# Mutating a nanobody against a Streptomyces LprI-domain protein

The starting design is a nanobody that sits against a mostly helical face of its target, a lysozyme inhibitor LprI N-terminal domain-containing protein from Streptomyces. All structures and binding outcomes here are computed, not measured.

Target sequence, possibly one domain of the protein: MTEQEPVLAGMGTASWSAEDGVAYEVALEGINHVVGAYSGLIAQARKAGDSARVDELLAEQSAWSAKRGSLGPEDRAGVDALTAESAQALERLRSTP

Starting nanobody: QVQLVESGGGLVQAGGSLRLSCAASGRTFSVYDMGWFRQAPGKEREFVAAISSFSLTTYYADSVKGRFTISRDNAKNTVYLQMNSLKPEDTAVYYCAAGASLRDSRRPSSYLYWGQGTQVTVSS

The predicted pose of the binder on its target:
Amino acid sequence: MTEQEPVLAGMGTASWSAEDGVAYEVALEGINHVVGAYSGLIAQARKAGDSARVDELLAEQSAWSAKRGSLGPEDRAGVDALTAESAQALERLRSTP
Amino acid sequence: QVQLVESGGGLVQAGGSLRLSCAASGRTFSVYDMGWFRQAPGKEREFVAAISSFSLTTYYADSVKGRFTISRDNAKNTVYLQMNSLKPEDTAVYYCAAGASLRDSRRPSSYLYWGQGTQVTVSS
């Protein structure tokens, strides 16, 4: 197990492996896809004049966007959970027009 | 909009146990950080416990550490509070809460959605 082979960035000591860093980038892309799906739904709700649904969707989108800053590559279990949950969320958003 | 419904409250003898549940509705439970607060008559609402999304990092008020355990089950959209070694001082209405990002898990203002509460009464 190589969990303590950090990737050094600049002068600091990193506490994660290159593999952990890749997993983190995948999770961030998962968030980007979910946020993008929300943008599509928000546009549809605005066109329909459904201001309550717009407000609800904006709040949910914001909650997902906030997760970019709440995790780092050092928390591999949290990163993997985020990737799995964002994939499920994306599936639900695309199946709930 | 997330709707939160607490259950599992009741009357229990000191030293006993209760398990509170908070069922969430809505499409995106897993993204929210979750907390429990309580309010006794004449007192302000106080922090009990919180659990972050994904990391599952837990936070506890000093008065409940070692006695209470918070957990969540994203598949069931439910957060739990296991309360052991209950004391009369634990008597309160317990509220479930959800927030987008916990900058300060102990502050009620960190939470966007609140349940209606469930009564816990601990008798001597």
């Amino acid at each position: 197990m190589t969990e303590q082979e950090p990737v050094l960035a600049g002068m600091g000591t990193a506490s994660w492996s290159a593999e952990d860093g890749v997993a983190y980038e995948v999770a961030l892309e998962g968030i980007n896809h979910v946020v993008g799906a929300y943008s599509g739904l928000i546009a549809q709700a605005r066109k329909a004049g459904d201001s309550a649904r717009v407000d609800e969707l904006l709040a949910e989108q914001s909650a997902w966007s906030a997760k970019r800053g709440s995790l780092g590559p050092e928390d591999r279990a949290g990163v993997d959970a985020l990737t799995a949950e964002s994939a499920q969320a994306l599936e639900r958003l695309r199946s709930t027009p | 909009q997330v709707q939160l419904v607490e259950s599992g409250g009741g009357l229990v003898q000191a030293g006993g146990s209760l398990r509170l549940s908070c069922a969430a509705s809505g499409r995106t439970f897993s993204v929210y950080d979750m907390g429990w607060f309580r309010q006794a008559p004449g007192k302000e609402r106080e922090f009990v416990a919180a659990i972050s999304s994904f990391s599952l990092t837990t936070y506890y008020a000093d008065s409940v550490k070692g006695r209470f355990t918070i957990s969540r089950d994203n598949a069931k959209n439910t957060v739990y509070l296991q309360m052991n070694s209950l004391k009369p001082e634990d008597t309160a209405v317990y509220y479930c809460a959800a927030g987008a990002s916990l900058r300060d898990s102990r502050r009620p203002s960190s939470y966007l959605y609140w349940g209606q509460g469930t009564q816990v009464t601990v008798s001597s």

Numbering runs sequentially along each chain, without an antibody scheme. CDR1 lies across target E60, A63, W64 and E85, while CDR2 sets F54 into a largely hydrophobic patch beside W64. All three CDRs meet target K67. Each candidate is compared with the reference, the best design so far, initially this one.

## S53→R and Y113→F

If S53→R and Y113→F are engineered into the binder, the target is predicted to find it a much looser partner. The complex has no reliable placement. In CDR2, S53 hydrogen-bonds to target K67, so arginine may put like charges together. The CDR3 tyrosine only grazes target A59.

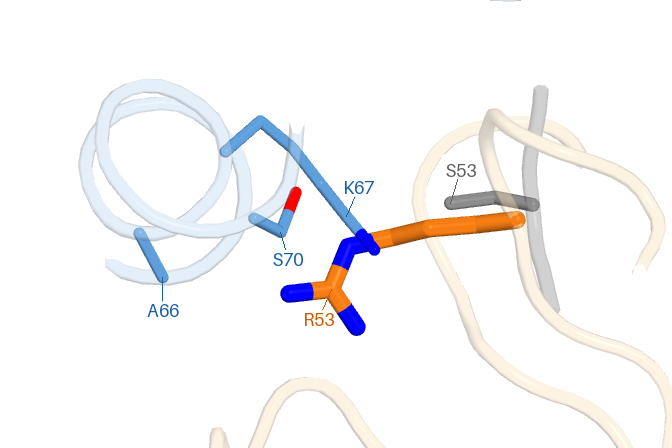
S53→R laid onto the earlier pose near target A66, K67 and S70, with the old side chain gray, the new one orange and target residues blue. Throughout, dashed lines are the polar contacts of just the one model drawn; the text counts only contacts that most of the models share.

## Y32→K and S55→W

The model says Y32→K with S55→W greatly weakens the interface, leaving the pose uncertain. Y32 in CDR1 rests on target A63, whose methyl group offers a charge nothing. S55 in CDR2 hydrogen-bonds to target D75, where tryptophan may be too bulky.

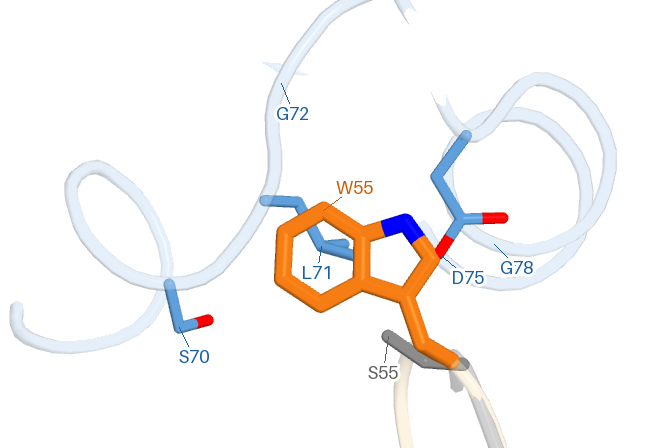
S55→W laid onto the earlier pose near target L71, D75 and G78.

## R27→D and D33→Y

The variant with R27→D and D33→Y has far lower predicted affinity and no dependable pose. These CDR1 mutations remove the side chains behind two salt bridges, R27 to target E60 and D33 to target K67. Aspartate may also repel E60.

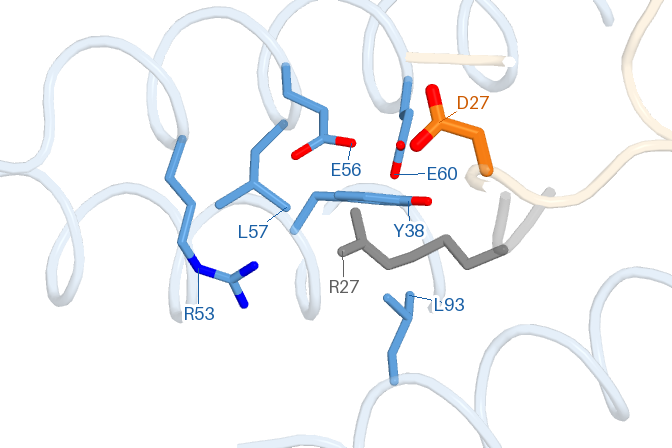
R27→D laid onto the earlier pose near target R53, E56 and E60.

## S30→N and D33→H

Provided S30→N and D33→H are present, the binder's hold is expected to loosen sharply. No convincing complex emerges. S30 in CDR1 hydrogen-bonds to target E85, which asparagine could in principle also do. Mostly neutral histidine cannot replace the charge facing target K67, perhaps the larger loss.

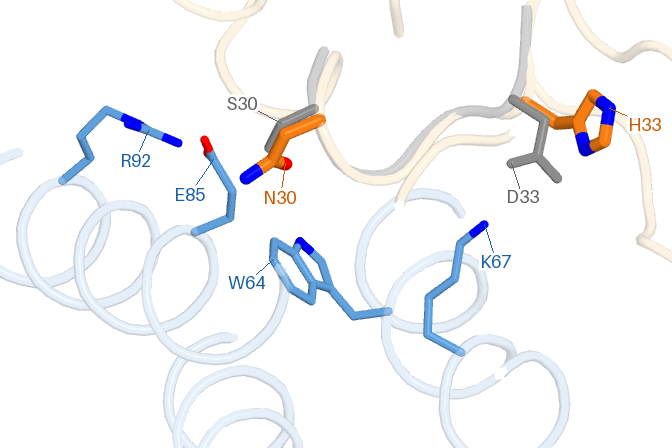
S30→N and D33→H laid onto the earlier pose near target W64, K67 and E85.

## R27→Y and S30→D

With R27→Y and S30→D, predicted binding weakens greatly and the placement is doubtful. Tyrosine cannot keep the salt bridge to target E60, and aspartate would put an acid beside target E85.

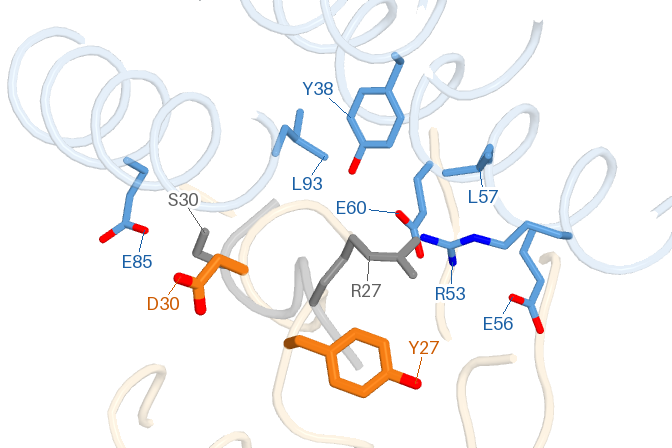
R27→Y and S30→D near target R53, E60 and E85.

## Y32→H and S55→I

If Y32→H and S55→I go in, the target is expected to find a far looser partner, one the model cannot place securely. Histidine offers target A63 a smaller, more polar ring, and isoleucine cannot hydrogen-bond to target D75. Either could matter.

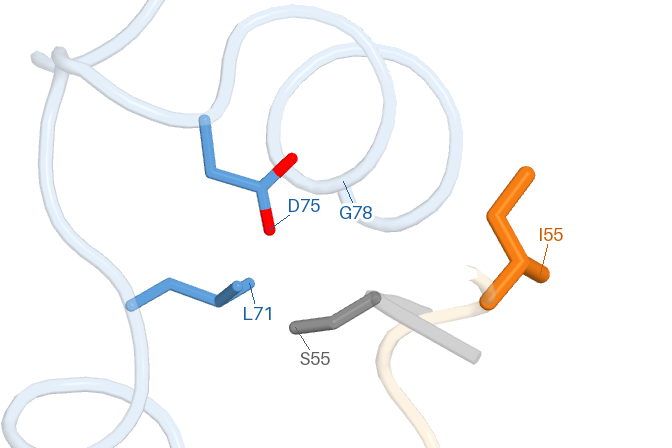
S55→I laid onto the earlier pose near target L71, D75 and G78.

## R27→G and Y32→W

The model says R27→G with Y32→W strengthens the interface. R27 formed a salt bridge with target E60 but also lay near the like-charged target R53. Glycine gives up both and just brushes E60, and binder T28 stops packing on that residue. Where Y32 covered only target A63, W32 spreads over A59, E60 and A63.

The broader ring and the relieved repulsion could each help, though the pair cannot tell us which does. This candidate becomes the reference.

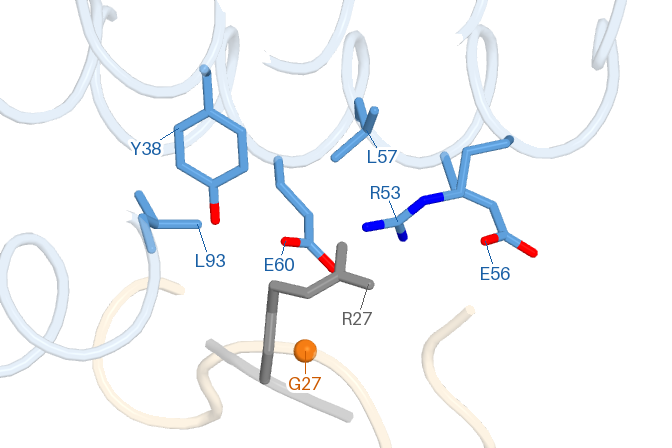
R27→G near target R53, L57 and E60.

## T28→G and S30→G

The variant with T28→G and S30→G has much lower predicted affinity, and its pose shifts. In the reference, T28 hydrogen-bonds to target R92 and S30 to target E85. G28 merely skims target E60, and G30 makes no lasting contact. Two more glycines may also leave CDR1 too flexible.

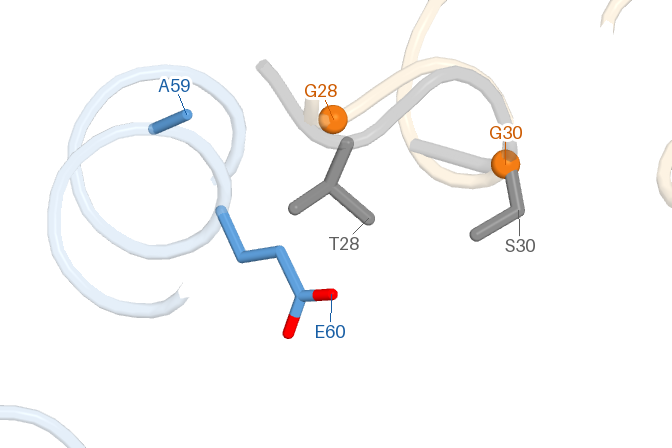
T28→G and S30→G near target A59 and E60, with the old binder laid onto the new pose.

## F54→Y and L112→F

Provided F54→Y and L112→F are present, the modelled hold loosens drastically, with no trustworthy pose. F54 nestles among target W64, K67, A81, L82 and E85, where an added hydroxyl may be hard to bury. L112 in CDR3 only brushes target A59, but its mutation could contribute too.

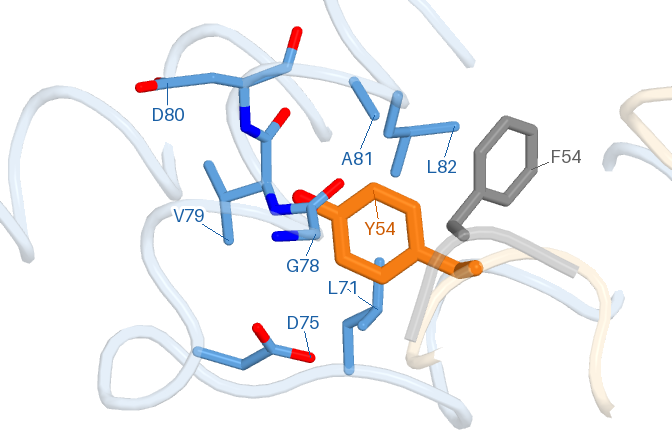
F54→Y laid onto the earlier pose near target L71, A81 and L82.

## F54→M and S55→P

With F54→M and S55→P, predicted binding falls steeply and the geometry is unresolved. Methionine is hydrophobic but lacks the flat ring that lies against target W64 and L82. S55 now only skirts target L71 and D75, though proline could distort CDR2.

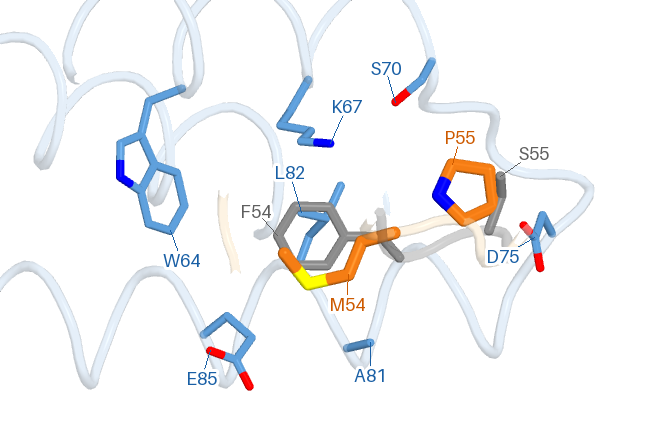
F54→M and S55→P near target W64, D75 and L82.

## T28→Y and S30→A

If T28→Y and S30→A are introduced, the target is predicted to find a tighter partner. T28 offered a hydrogen bond to target R92. Y28 packs against target W64, E85, A89 and R92, and hydrogen-bonds to Q88 and to both the side chain and backbone of E85. It also makes a backbone hydrogen bond with target E60. A30 loses serine's hydrogen bond to E85 but still packs there.

Tyrosine suits such a mixed surface, with a ring for the nonpolar parts and a hydroxyl for the polar rim. It probably drives the gain, although it is not tested alone. Both mutations join the reference.

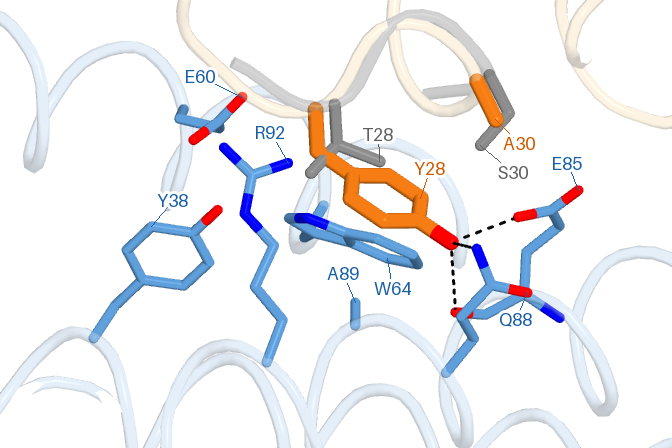
T28→Y and S30→A near target W64, E85, Q88, A89 and R92.

## G27→R and S55→K

The model says G27→R with S55→K severely weakens the interface, and it finds no credible pose. G27 makes a backbone hydrogen bond with target R92, while S55 lightly touches target L71, D75 and G78. Lysine might have paired with D75, and these contacts do not explain the loss.

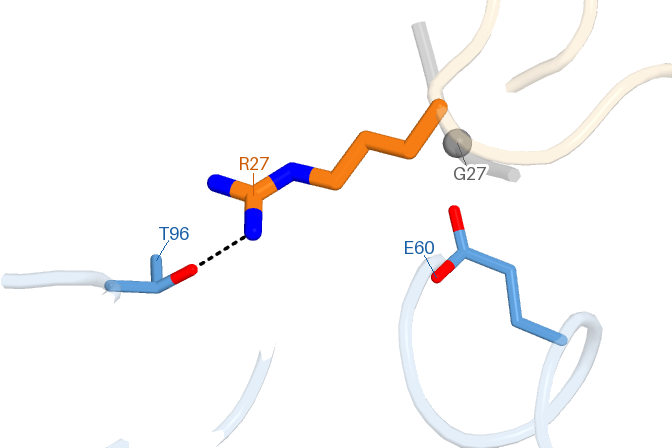
G27→R near target E60 and T96.

## F54→R and S101→G

The variant with F54→R and S101→G has far lower computed affinity and cannot be positioned reliably. Arginine would bring a charge into the hydrophobic patch, right beside target K67. S101 in CDR3 has only a glancing contact with target A66, so I suspect position 54.

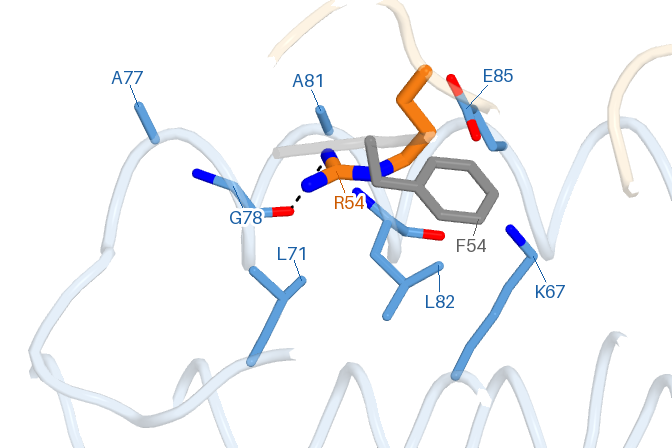
F54→R near target K67, A81 and L82.

## G27→A and Y28→L

Provided G27→A and Y28→L are present, the hold is predicted to loosen greatly. A27 packs on target R92 in place of glycine's backbone hydrogen bond. L28 packs only on target E60, giving up the tyrosine's network around W64, E85 and Q88. Hydrophobicity alone seems insufficient here.

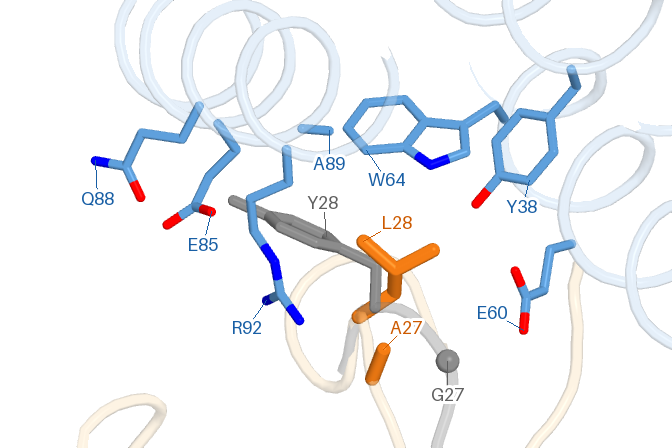
G27→A and Y28→L near target E60, W64, E85 and R92.

## V31→Y and S55→F

With V31→Y and S55→F, expected binding drops sharply and no clear pose remains. V31 in CDR1 tucks against target A63, W64 and K67, with a backbone hydrogen bond to K67. A ring may not fit there, and phenylalanine could likewise crowd the target loop around L71 and D75.

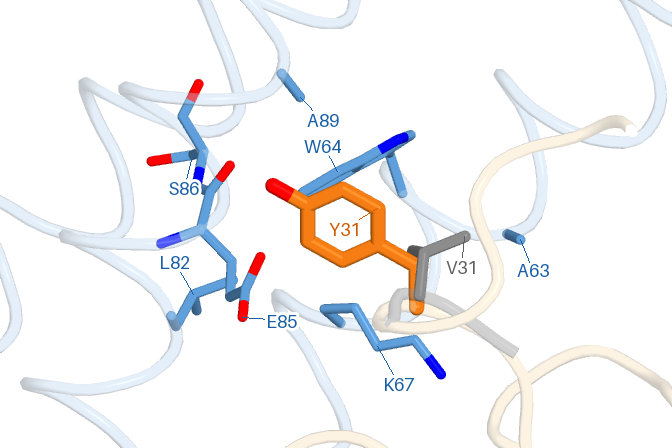
V31→Y laid onto the earlier pose near target A63, W64 and K67.

## Y28→R and S55→L

If Y28→R and S55→L are built in, the target is predicted to find a much looser partner, of uncertain orientation. Arginine removes the ring from target W64 and A89 and would bring a positive charge near target R92. Leucine again enlarges position 55.

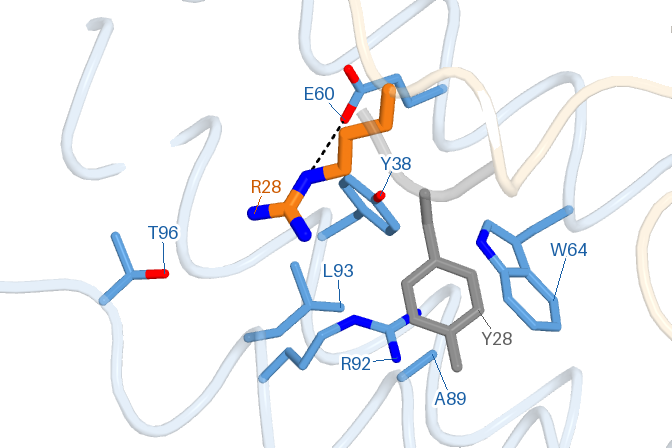
Y28→R near target W64, A89 and R92.

## G27→R and Y28→H

The model says G27→R with Y28→H weakens the interface, though less drastically. R27 regains the salt bridge to target E60. H28 packs on target A89 and R92 and hydrogen-bonds to target Y38, but lacks the tyrosine's contacts with W64, E85 and Q88. The salt bridge apparently does not compensate.

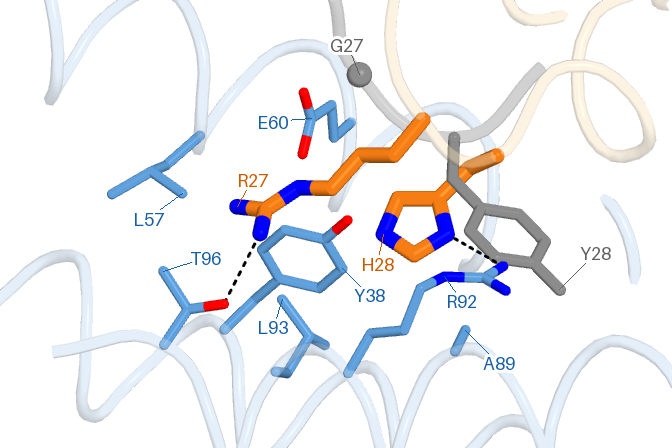
G27→R and Y28→H near target Y38, E60, A89 and R92.

## Y28→H and W32→I

The variant with Y28→H and W32→I has much lower predicted affinity and no settled pose. In the reference, W32 covers target A59, E60 and A63 and hydrogen-bonds to E60. Isoleucine has neither the broad face nor the donor, which probably compounds the loss of Y28.

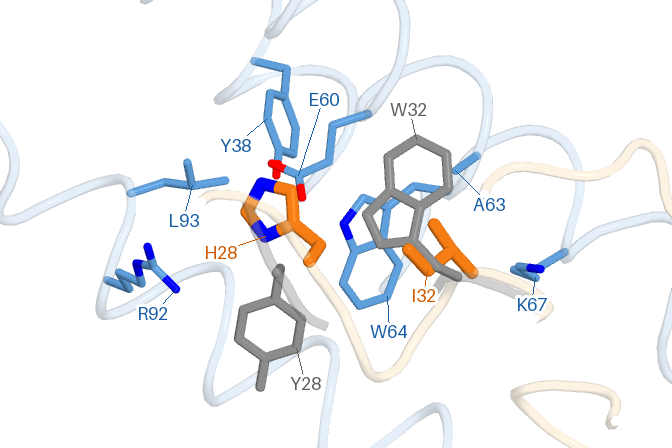
Y28→H and W32→I laid onto the earlier pose near target E60, A63 and W64.

## G27→R and A100→I

Provided G27→R and A100→I are present, the computed hold loosens greatly and the placement becomes unreliable. A100 in CDR3 sits against target A63, with a backbone hydrogen bond to target K67. A branched side chain might push that loop away, though arginine, replacing the glycine by target R92, could share the blame.

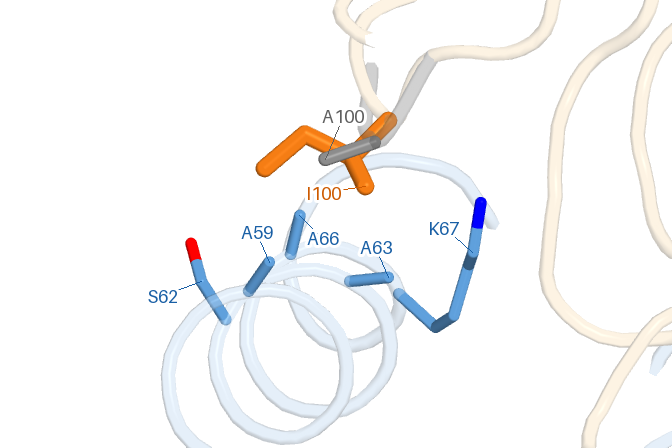
A100→I laid onto the earlier pose near target A63, A66 and K67.

## The final design

The best design carries R27→G, T28→Y, S30→A and Y32→W, all in CDR1. It is predicted to bind far better than the start, and its interface is modelled with confidence.

Final sequence: QVQLVESGGGLVQAGGSLRLSCAASGGYFAVWDMGWFRQAPGKEREFVAAISSFSLTTYYADSVKGRFTISRDNAKNTVYLQMNSLKPEDTAVYYCAAGASLRDSRRPSSYLYWGQGTQVTVSS

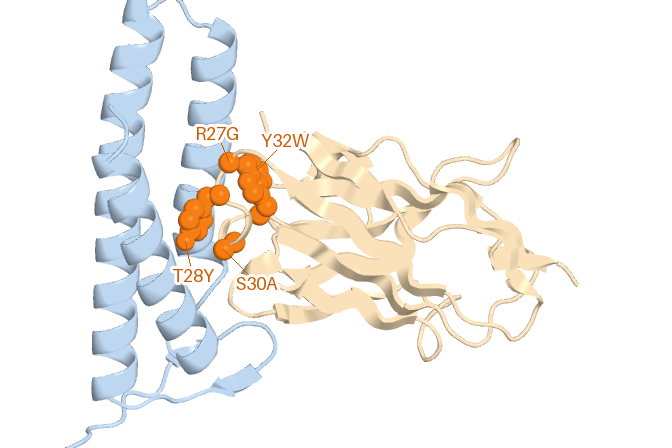
The final complex, with the target pale blue, the binder pale orange and side chains that differ from the start as orange spheres.

## What this target wants

The predictions favor three aromatic anchors on the binder. Tyrosine at 28 reaches target W64, E85, Q88, A89 and R92. Tryptophan at 32 lies across target A59, E60 and A63, and phenylalanine at 54 occupies the patch around target W64, A81 and L82. Target K67 is met by the binder's acidic D33, the small polar S53, and backbone hydrogen bonds involving V31 and A100.

Around these anchors, the predictions favor compact residues: G27, A30, V31, S55 and A100. They disfavor replacing the anchors, removing the acid at 33, adding positive charge near target K67, placing an acid at 30, putting glycine at both 28 and 30, or enlarging 55. Because every mutation comes paired with another, these single-position preferences remain inferences.